# Side-chain changes in a nanobody designed against dihydrofolate reductase

The target was dihydrofolate reductase from Pseudomonadota: MIHLISAVGRSGQLGLDNKLPWHCPEDLKWFKEMTMGQVVVVGHNTAQTLPPLPGRWIHVMGRDQTCQEVIEAFPDLDIWIIGGAKTYAKWLPYVDRFHINVIDYDGPADTWMPALFADRTKEAVR

The starting binder was this nanobody, numbered sequentially rather than by an antibody scheme: QVQLVESGGGLVQAEGSLRLSCLVSGDVSFNNLMGWYRQAPGKQREFVARIFDDGYTQYADSVRGRFTISKDNSKKTLYLQMGSLQPEDTAVYYCRLYPIPSYWGQGTQVTVSS

Co-folded model of the target and the binder:
Amino acid sequence: MIHLISAVGRSGQLGLDNKLPWHCPEDLKWFKEMTMGQVVVVGHNTAQTLPPLPGRWIHVMGRDQTCQEVIEAFPDLDIWIIGGAKTYAKWLPYVDRFHINVIDYDGPADTWMPALFADRTKEAVR
Amino acid sequence: QVQLVESGGGLVQAEGSLRLSCLVSGDVSFNNLMGWYRQAPGKQREFVARIFDDGYTQYADSVRGRFTISKDNSKKTLYLQMGSLQPEDTAVYYCRLYPIPSYWGQGTQVTVSS
Repeated sequence: MIHLISAVGRSGQLGLDNKLPWHCPEDLKWFKEMTMGQVVVVGHNTAQTLPPLPGRWIHVMGRDQTCQEVIEAFPDLDIWIIGGAKTYAKWLPYVDRFHINVIDYDGPADTWMPALFADRTKEAVR
Repeated sequence: QVQLVESGGGLVQAEGSLRLSCLVSGDVSFNNLMGWYRQAPGKQREFVARIFDDGYTQYADSVRGRFTISKDNSKKTLYLQMGSLQPEDTAVYYCRLYPIPSYWGQGTQVTVSS
């Protein structure tokens, strides 16, 4: 099963300077509970600032690596796509379930959610 | 070249114990996701246990509480301590290293007699 999990600002903000532009401990607790014991897939830029994720296997998406190769490597584990924006877009055709939390933030960003899952923020309630 | 070599299989009576070992050698990091799988005759290979690079462990429901996965980083060896063995545990046991590409051992036979 392939999951997309994201926290987004009110206007679709995903990041600023390769970091989250907000601090939300409740969102981090939920993220841990959902992803524990699973594979998390992350893009190269996001991986550079990612903190350790105990109890999760972090897979950094290779430039030439296909989504199918990653799926075949973990046949008995759920795969959680955790960002950033380019990685979300690449994996979007494969996603079975969306988990999107809207954070009360409407400030600056340099990375934005793909438009295709903007309507799904109403489905991914806290 | 990467090699995974299982050992410690054999014939054991029901309720008995065995400890499987998997020695990892070659140009590969031992600090990886690793696991044990098994295949009984005429069945598909199934998940048994896995250990994450930080020591977090997972088990199939059928073995939870009876089997313990562990590793020794200094010996580059993955272990499966199997207790309270039942005839249903009879299978070839394989160790796996989960990078892309994945690496598999050749397997070790475990036979549990009633």

All structures and binding effects described here are model predictions, and experiments might show something different.

## Round 1: S102G

With S102G, predicted binding was weaker than for the starting design, the first reference. Ser102, in CDR3, had only grazed the target's Ala73, and glycine made no steady contact. Elsewhere, binder Pro99 gained packing on target Phe74, but binder Arg50 lost its salt bridge to Asp76, and Asn32 and Ile100 left target Trp57 and His59. The cost may have come from these indirect shifts.

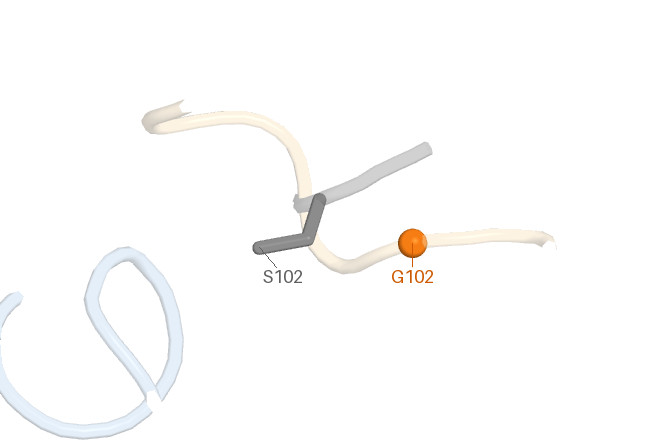
S102G is shown with the old binder laid onto the new pose, in a scheme of gray for old side chains, orange for new and blue for target residues, though none lies close enough to be drawn here. Each close-up shows one of several predicted models, with close polar atoms joined by dashes; the text goes by what most predictions agree on, which may be fewer bonds.

## Round 2: D53S + Y56H + S102D

D53S + Y56H + S102D scored far below the reference, and the variant could not be placed on the target with confidence. In CDR2, Asp53 had rested on target Trp57, while Tyr56 had covered target Met36, Gly37 and Gly55. Histidine offers a smaller, more polar ring, and Asp102 added a charge where serine had brushed target Ala73. Any of the three could have contributed.

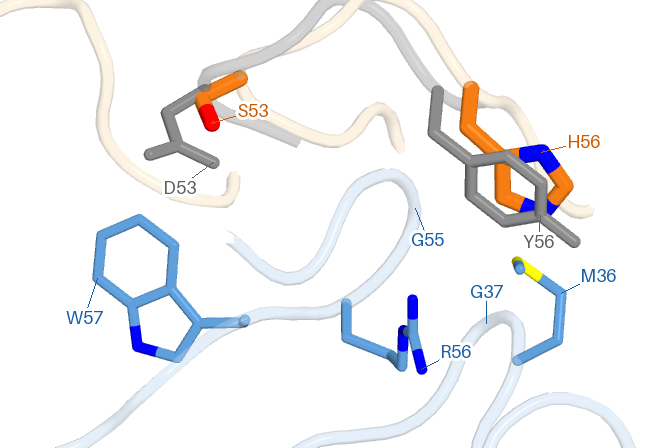
Y56H and D53S are shown with target Met36, Gly37, Gly55, Arg56 and Trp57.

## Round 3: P99G

Predicted affinity rose with P99G, and this variant became the reference. Pro99, in CDR3, had made no steady target contact. Glycine just reached the target's Ala73, while neighboring Ile100 lost its packing on target His59. These contacts hardly explained the gain, although removing proline's ring may have let the loop settle more comfortably.

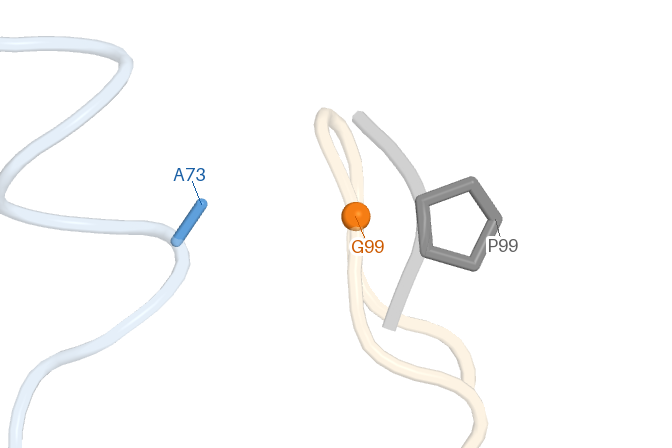
P99G is shown beside target Ala73.

## Round 4: R50F

R50F was predicted to be severely damaging. Phenylalanine at this CDR2 position packed on the target's Leu77, as arginine had, but binder Asp53 lost contact with Trp57 and binder Gln58 with Gly37. A rigid ring in place of a flexible, charged chain may have unsettled CDR2 in this sequence background. Arg50 stayed.

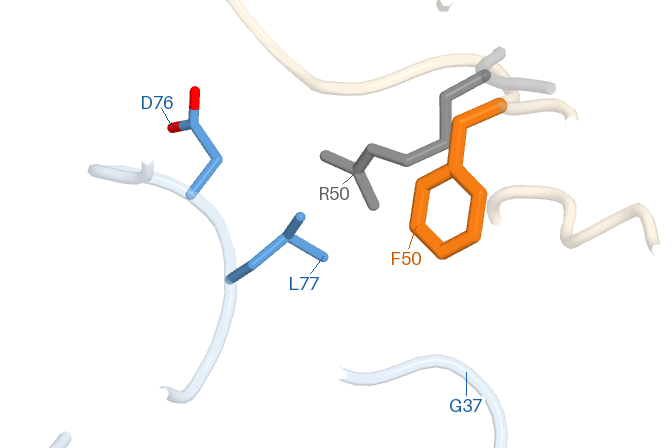
R50F is shown with target Gly37, Asp76 and Leu77.

## Round 5: L33F + D53P

L33F + D53P left predicted binding about the same, so the reference was unchanged. In CDR1, Phe33 kept leucine's contacts with target Trp57 and Phe74 and also reached Leu77. Pro53 packed on Trp57 as aspartate had, suggesting that this contact needed no charge. Binder Ile100 regained target His59, while binder Asn32 lost Trp57.

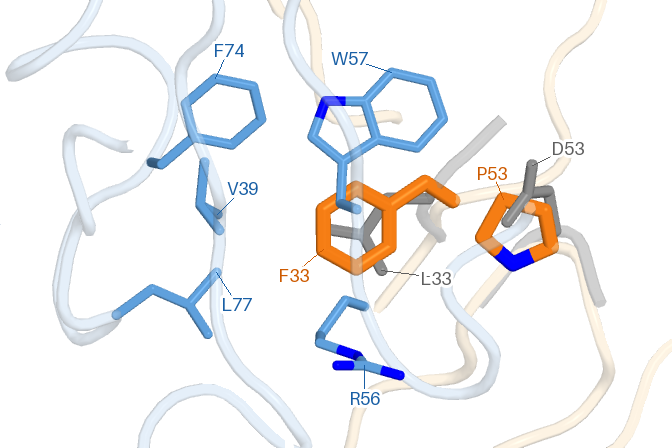
L33F and D53P are shown with target Val39, Arg56, Trp57, Phe74 and Leu77.

## Round 6: F52K + D53S + R96Y

Predicted affinity fell sharply with F52K + D53S + R96Y. Phe52, in CDR2, had spread across target Gly37, Gly55, Arg56 and Trp57. Lysine hydrogen-bonded to the Arg56 backbone but left both glycines, and Ser53 no longer held Trp57. In CDR3, Tyr96 preserved arginine's hydrogen bond to the target's Ala73 backbone and its packing on Pro75. The CDR2 losses therefore looked the likelier cause, though no change was isolated.

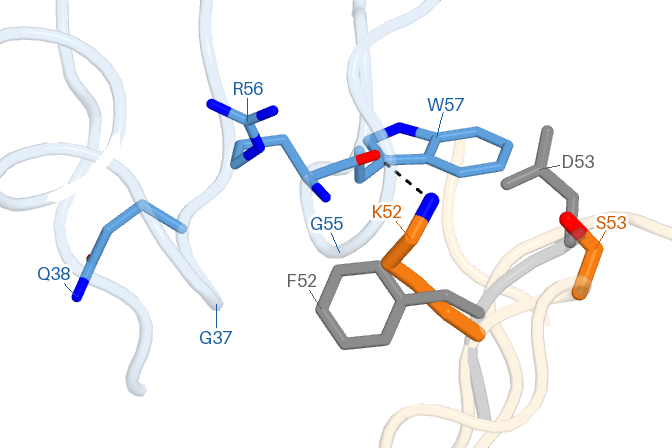
F52K and D53S are shown with target Gly37, Gln38, Gly55, Arg56 and Trp57.

## Round 7: N32L + Y56L + Y98F

The combination N32L + Y56L + Y98F scored below the reference. Leu32, in CDR1, only skimmed target Trp57, where asparagine had packed. Leu56 kept target Gly55 but gave up Met36 and Gly37. In CDR3, Phe98 added target Pro75 and Leu77 to the existing Phe74 contact, and binder Phe47 and Arg50 engaged Asp76. These gains apparently failed to offset the thinner coverage at positions 32 and 56.

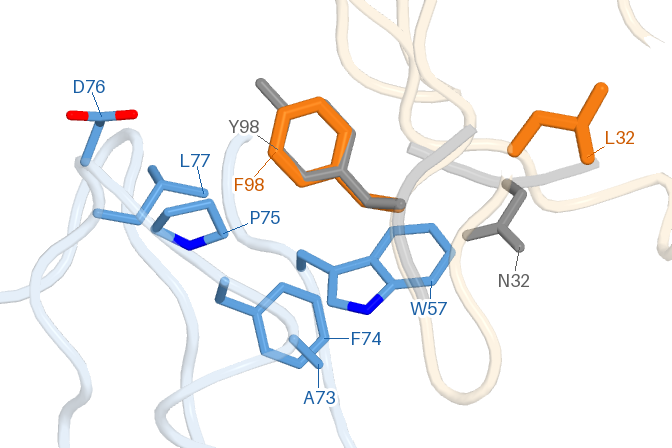
Y98F and N32L are shown with target Trp57 and the stretch from Ala73 to Leu77.

## Round 8: R50Y

For R50Y, predicted binding was much weaker. Arg50 had lain against the target's Leu77, but with tyrosine no reliable pose emerged, so there were no new contacts to interpret. As in round 4, this background accommodated an aromatic ring at position 50 poorly.

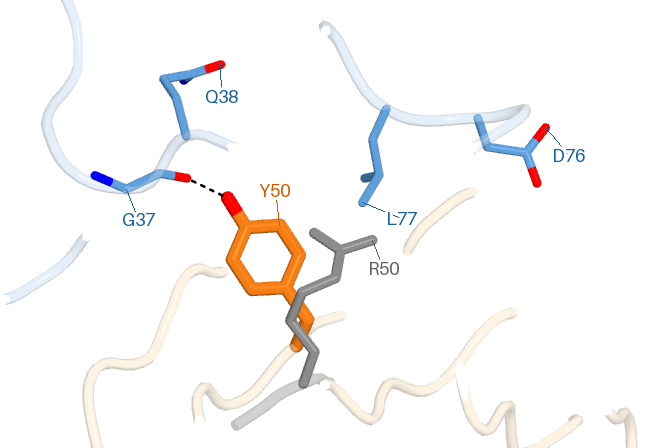
R50Y is shown with target Gly37, Gln38, Asp76 and Leu77.

## Round 9: F52Q + G99S + S102G

F52Q + G99S + S102G was predicted to be damaging. Gln52 hydrogen-bonded to the backbones of target Gly55, Arg56 and Trp57 and packed against them, but lacked phenylalanine's contact with Gly37. Binder Asp53 also lost Trp57. Ser99 grazed target Ala73 as glycine had, and Gly102 lost serine's faint contact there. The new hydrogen bonds brought no net benefit, perhaps because polar groups must give up water to form them.

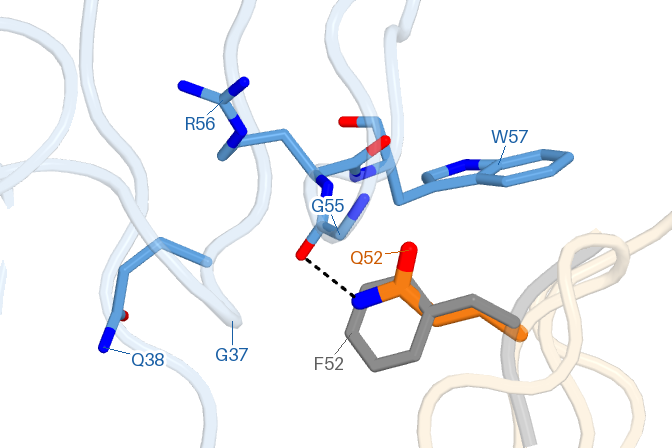
F52Q is shown with target Gly37, Gln38, Gly55, Arg56 and Trp57.

## Round 10: M34L + D53P

M34L + D53P was predicted to be tolerated, scoring level with the reference, and was not kept. Neither methionine nor leucine at CDR1 position 34 made steady contact with the target. Pro53 again took over the packing on target Trp57, and binder Asp54 gained a contact with target Pro54, to no evident advantage.

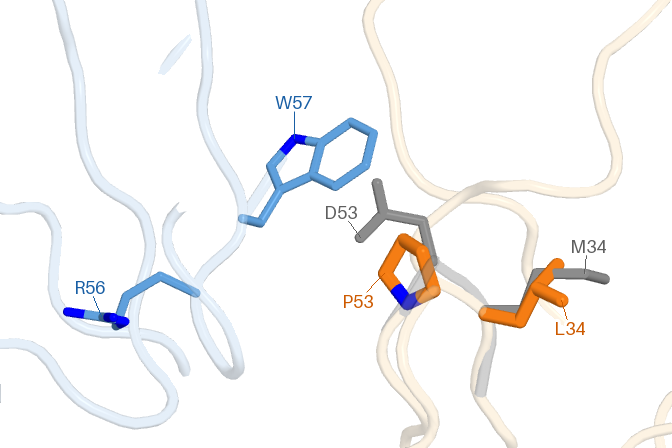
D53P and M34L are shown with target Arg56 and Trp57.

## Round 11: L33F

On its own, L33F left predicted affinity essentially unchanged and was set aside. The larger ring again added target Leu77 to Trp57 and Phe74, and binder Ile100 recovered His59. However, binder Asn32 lost Trp57 and binder Phe52 lost Gly55. A hydrophobic ring suited this nonpolar patch, but gains and losses seemed to cancel.

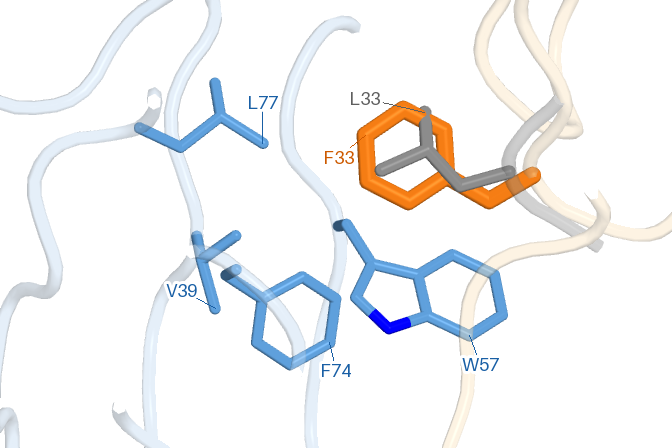
L33F is shown with target Val39, Trp57, Phe74 and Leu77.

## Round 12: S102G

S102G, now alongside Gly99, scored about level with the reference, which remained in place. The faint contact with target Ala73 disappeared again. This time binder Tyr37 and Arg50 gained hydrogen bonds to the backbones of target Pro75 and Asp76, respectively, and framework Phe47 packed on Asp76. The contrast with round 1 suggested that the effect of Gly102 depended on the rest of CDR3.

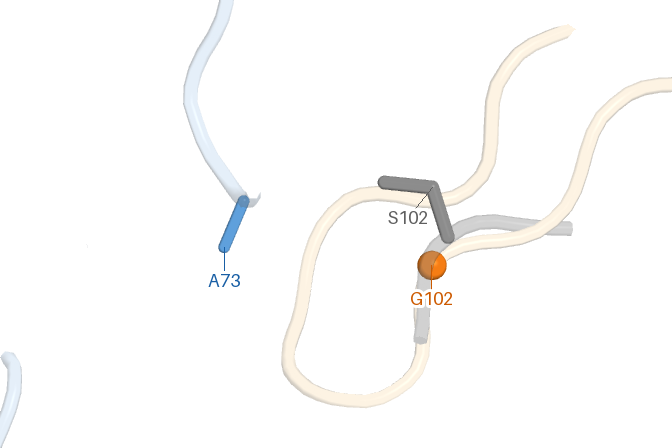
S102G is shown beside target Ala73.

## Round 13: L33Y + R50E + Y98D

Predicted binding was far weaker with L33Y + R50E + Y98D, and the modelled complex was too uncertain to read. Binder Leu33, Arg50 and Tyr98 had together covered target Trp57, Phe74 and Leu77. The changes brought a hydroxyl and two negative charges to this hydrophobic surface, near the target's acidic Asp76. Repulsion and the cost of burying polar groups were both plausible causes.

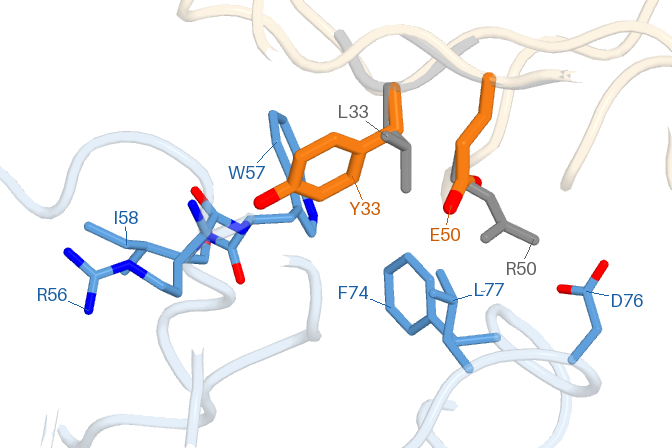
L33Y and R50E are laid onto the earlier design's pose, with target Arg56, Trp57, Ile58, Phe74, Asp76 and Leu77.

## Round 14: L33F + D53P + S102G

L33F + D53P + S102G was predicted to be advantageous, and all three changes entered the new reference. Phe33 extended the packing to target Leu77 and Pro53 held Trp57, although binder Asn32 lost it. Gly102 made no steady contact, but the interactions of binder Tyr37, Phe47 and Arg50 with target Pro75 and Asp76 returned as in round 12. Both L33F + D53P and S102G had been neutral separately, so the benefit appeared to require their combination.

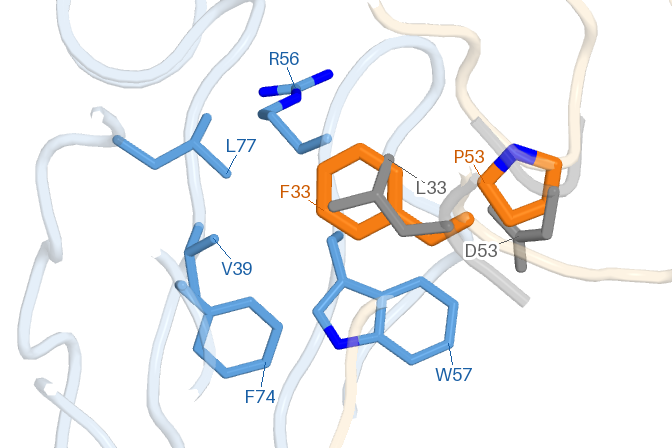
L33F and D53P are shown with target Val39, Arg56, Trp57, Phe74 and Leu77.

## Round 15: R96S

R96S caused a large fall in predicted affinity. Arg96 had hydrogen-bonded to the backbone of target Ala73, whereas serine made no steady contact. Binder Gly99 and Pro101 engaged Ala73 instead and Phe33 reached Val39, but binder Phe47, Phe52 and Tyr56 lost Asp76, Gly55 and Met36, respectively. A long hydrogen-bonding side chain at position 96 seemed to steady the whole pose.

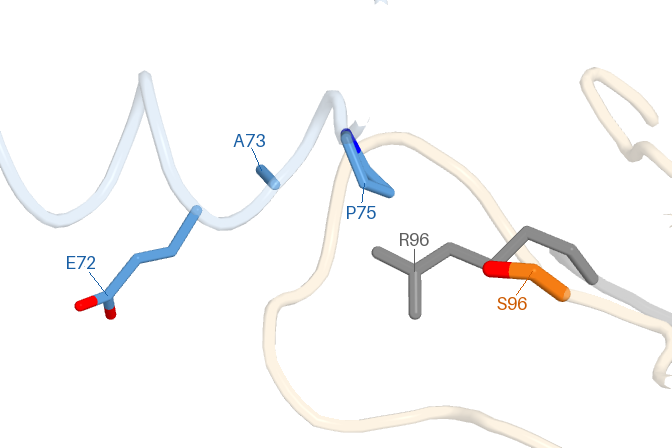
R96S is shown with target Glu72, Ala73 and Pro75.

## Round 16: F33L + F52N

With F33L + F52N, the design scored below the reference. Restoring Leu33 gave up that position's contact with target Leu77. Asn52 hydrogen-bonded to the target's Gly55 backbone but lost all of phenylalanine's packing, and other contacts shifted around Pro75 to Leu77. Since leucine and phenylalanine at position 33 had been comparable in round 11, the missing ring at 52 was the stronger suspect.

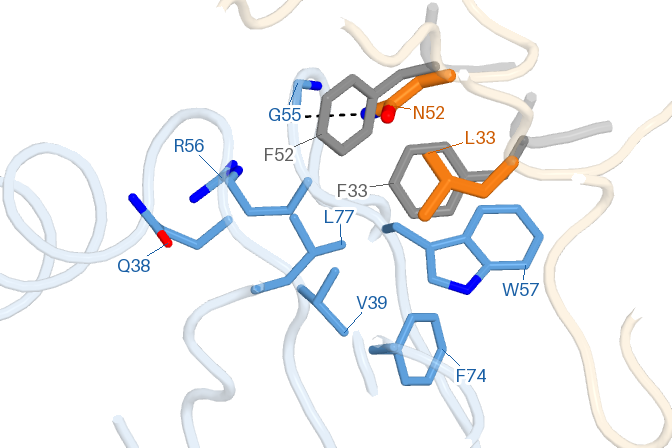
F52N and F33L are shown with target Gln38, Val39, Gly55, Arg56, Trp57, Phe74 and Leu77.

## Round 17: Y56K

The single change Y56K made predicted binding much weaker. Tyrosine had covered target Met36, Gly37 and Gly55, whereas lysine scarcely reached Met36. Binder Phe52 also came away from target Gly55, Arg56 and Trp57, a loss that small gains elsewhere did not repair. Glycines leave the backbone exposed to a flat ring, and Tyr56 probably both used that surface and supported Phe52.

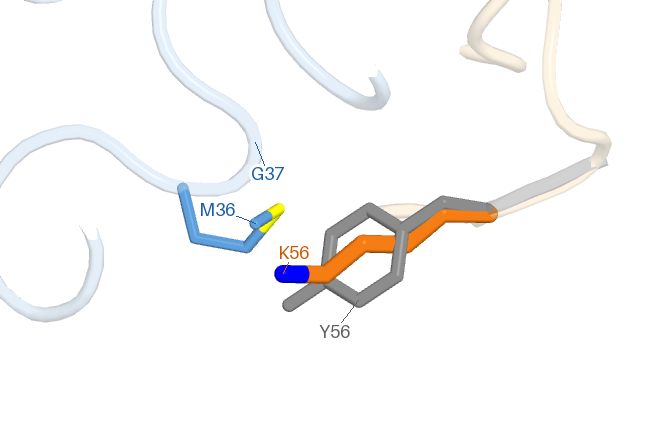
Y56K is shown with target Met36 and Gly37, with the old binder laid onto the new pose.

## Round 18: N32S + R50F

N32S + R50F scored above the reference and replaced it. Neither asparagine nor serine at position 32 made steady target contact. Phe50 kept the packing on target Leu77 but lost arginine's hydrogen bond to the Asp76 backbone, and binder Gln58 left Gly37. Meanwhile, framework Arg45 formed a salt bridge with Asp76, binder Phe47 moved from Asp76 to Leu77, and Phe33 reached Val39.

R50F had been predicted to be severely damaging in round 4. Here the ring may have joined an aromatic cluster around Leu77 while Arg45 supplied the charge. Whether Ser32 or the changes from round 14 made the difference was not resolved.

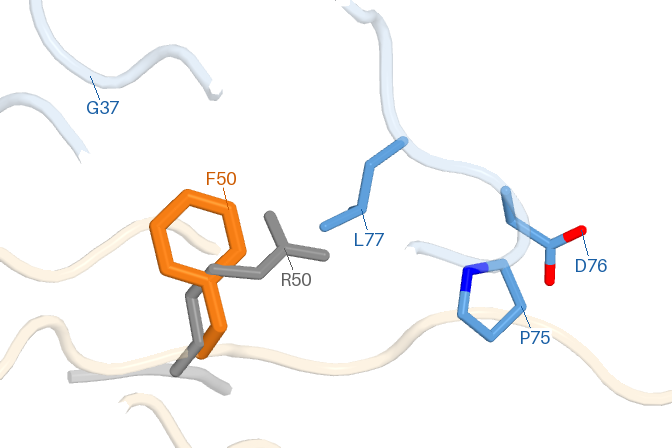
R50F is shown with target Gly37, Pro75, Asp76 and Leu77.

## Round 19: Y56D

Y56D lowered predicted affinity steeply and left no trustworthy pose, so Tyr56 stayed. A short, charged aspartate was presumably unable to replace the ring lying across target Met36, Gly37 and Gly55. With lysine also poorly tolerated, the problem looked more like lost aromatic packing than the sign of the charge.

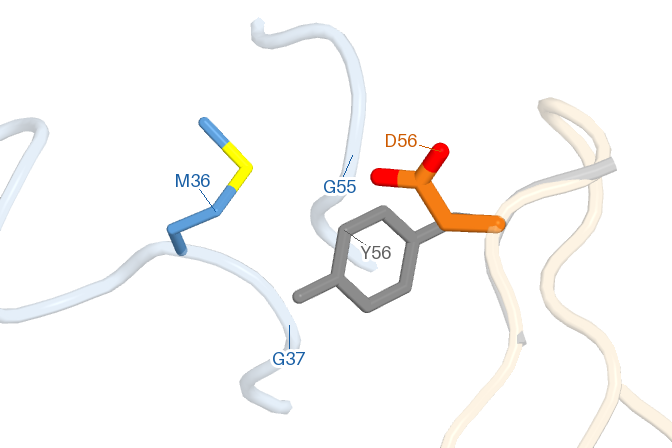
Y56D is laid onto the earlier design's pose, with target Met36, Gly37 and Gly55.

## The final design

The best design came from round 18 and carried N32S + L33F + R50F + D53P + P99G + S102G. Its interface was modelled with confidence, and its predicted binding was far stronger than that of the starting nanobody.

Its sequence was: QVQLVESGGGLVQAEGSLRLSCLVSGDVSFNSFMGWYRQAPGKQREFVAFIFPDGYTQYADSVRGRFTISKDNSKKTLYLQMGSLQPEDTAVYYCRLYGIPGYWGQGTQVTVSS

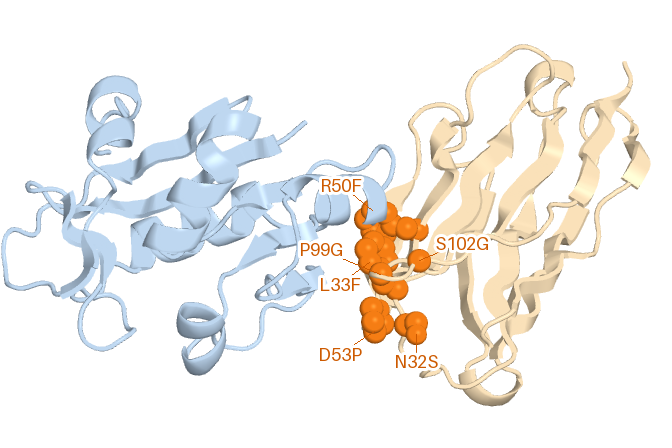
The whole final complex is shown with the target pale blue, the binder pale orange and the side chains that differ from the start as orange spheres.

## What the predictions favored for this target

The predictions favored aromatic rings at binder positions 52 and 56, lying across the target's loops at Met36, Gly37, Gly55 and Arg56 and reaching Trp57. Every variant that replaced Phe52 or Tyr56 scored lower, although only Tyr56 was changed alone. Beside them, Pro53 packed on target Trp57 and Asp54 hydrogen-bonded to the target's Gly55 backbone.

The target's hydrophobic patch of Val39, Trp57, Phe74, Pro75 and Leu77 was covered by binder Phe33, Phe47, Phe50 and Tyr98, with Tyr37 and Trp104 at Pro75. Binder Ile100 added nonpolar packing on the helix bearing Glu69, Val70 and Ala73. The favored polar partners were a long hydrogen-bond donor at binder position 96 for the target's Ala73 backbone and a positive charge, finally Arg45, for Asp76.

The predictions argued against small or charged replacements for the CDR2 rings, shortening Arg96, and probably acidic side chains near target Asp76. Phe33, Phe50, Pro53 and Gly102 were favored only in combination with other changes, so they should not be assumed to help in a different background.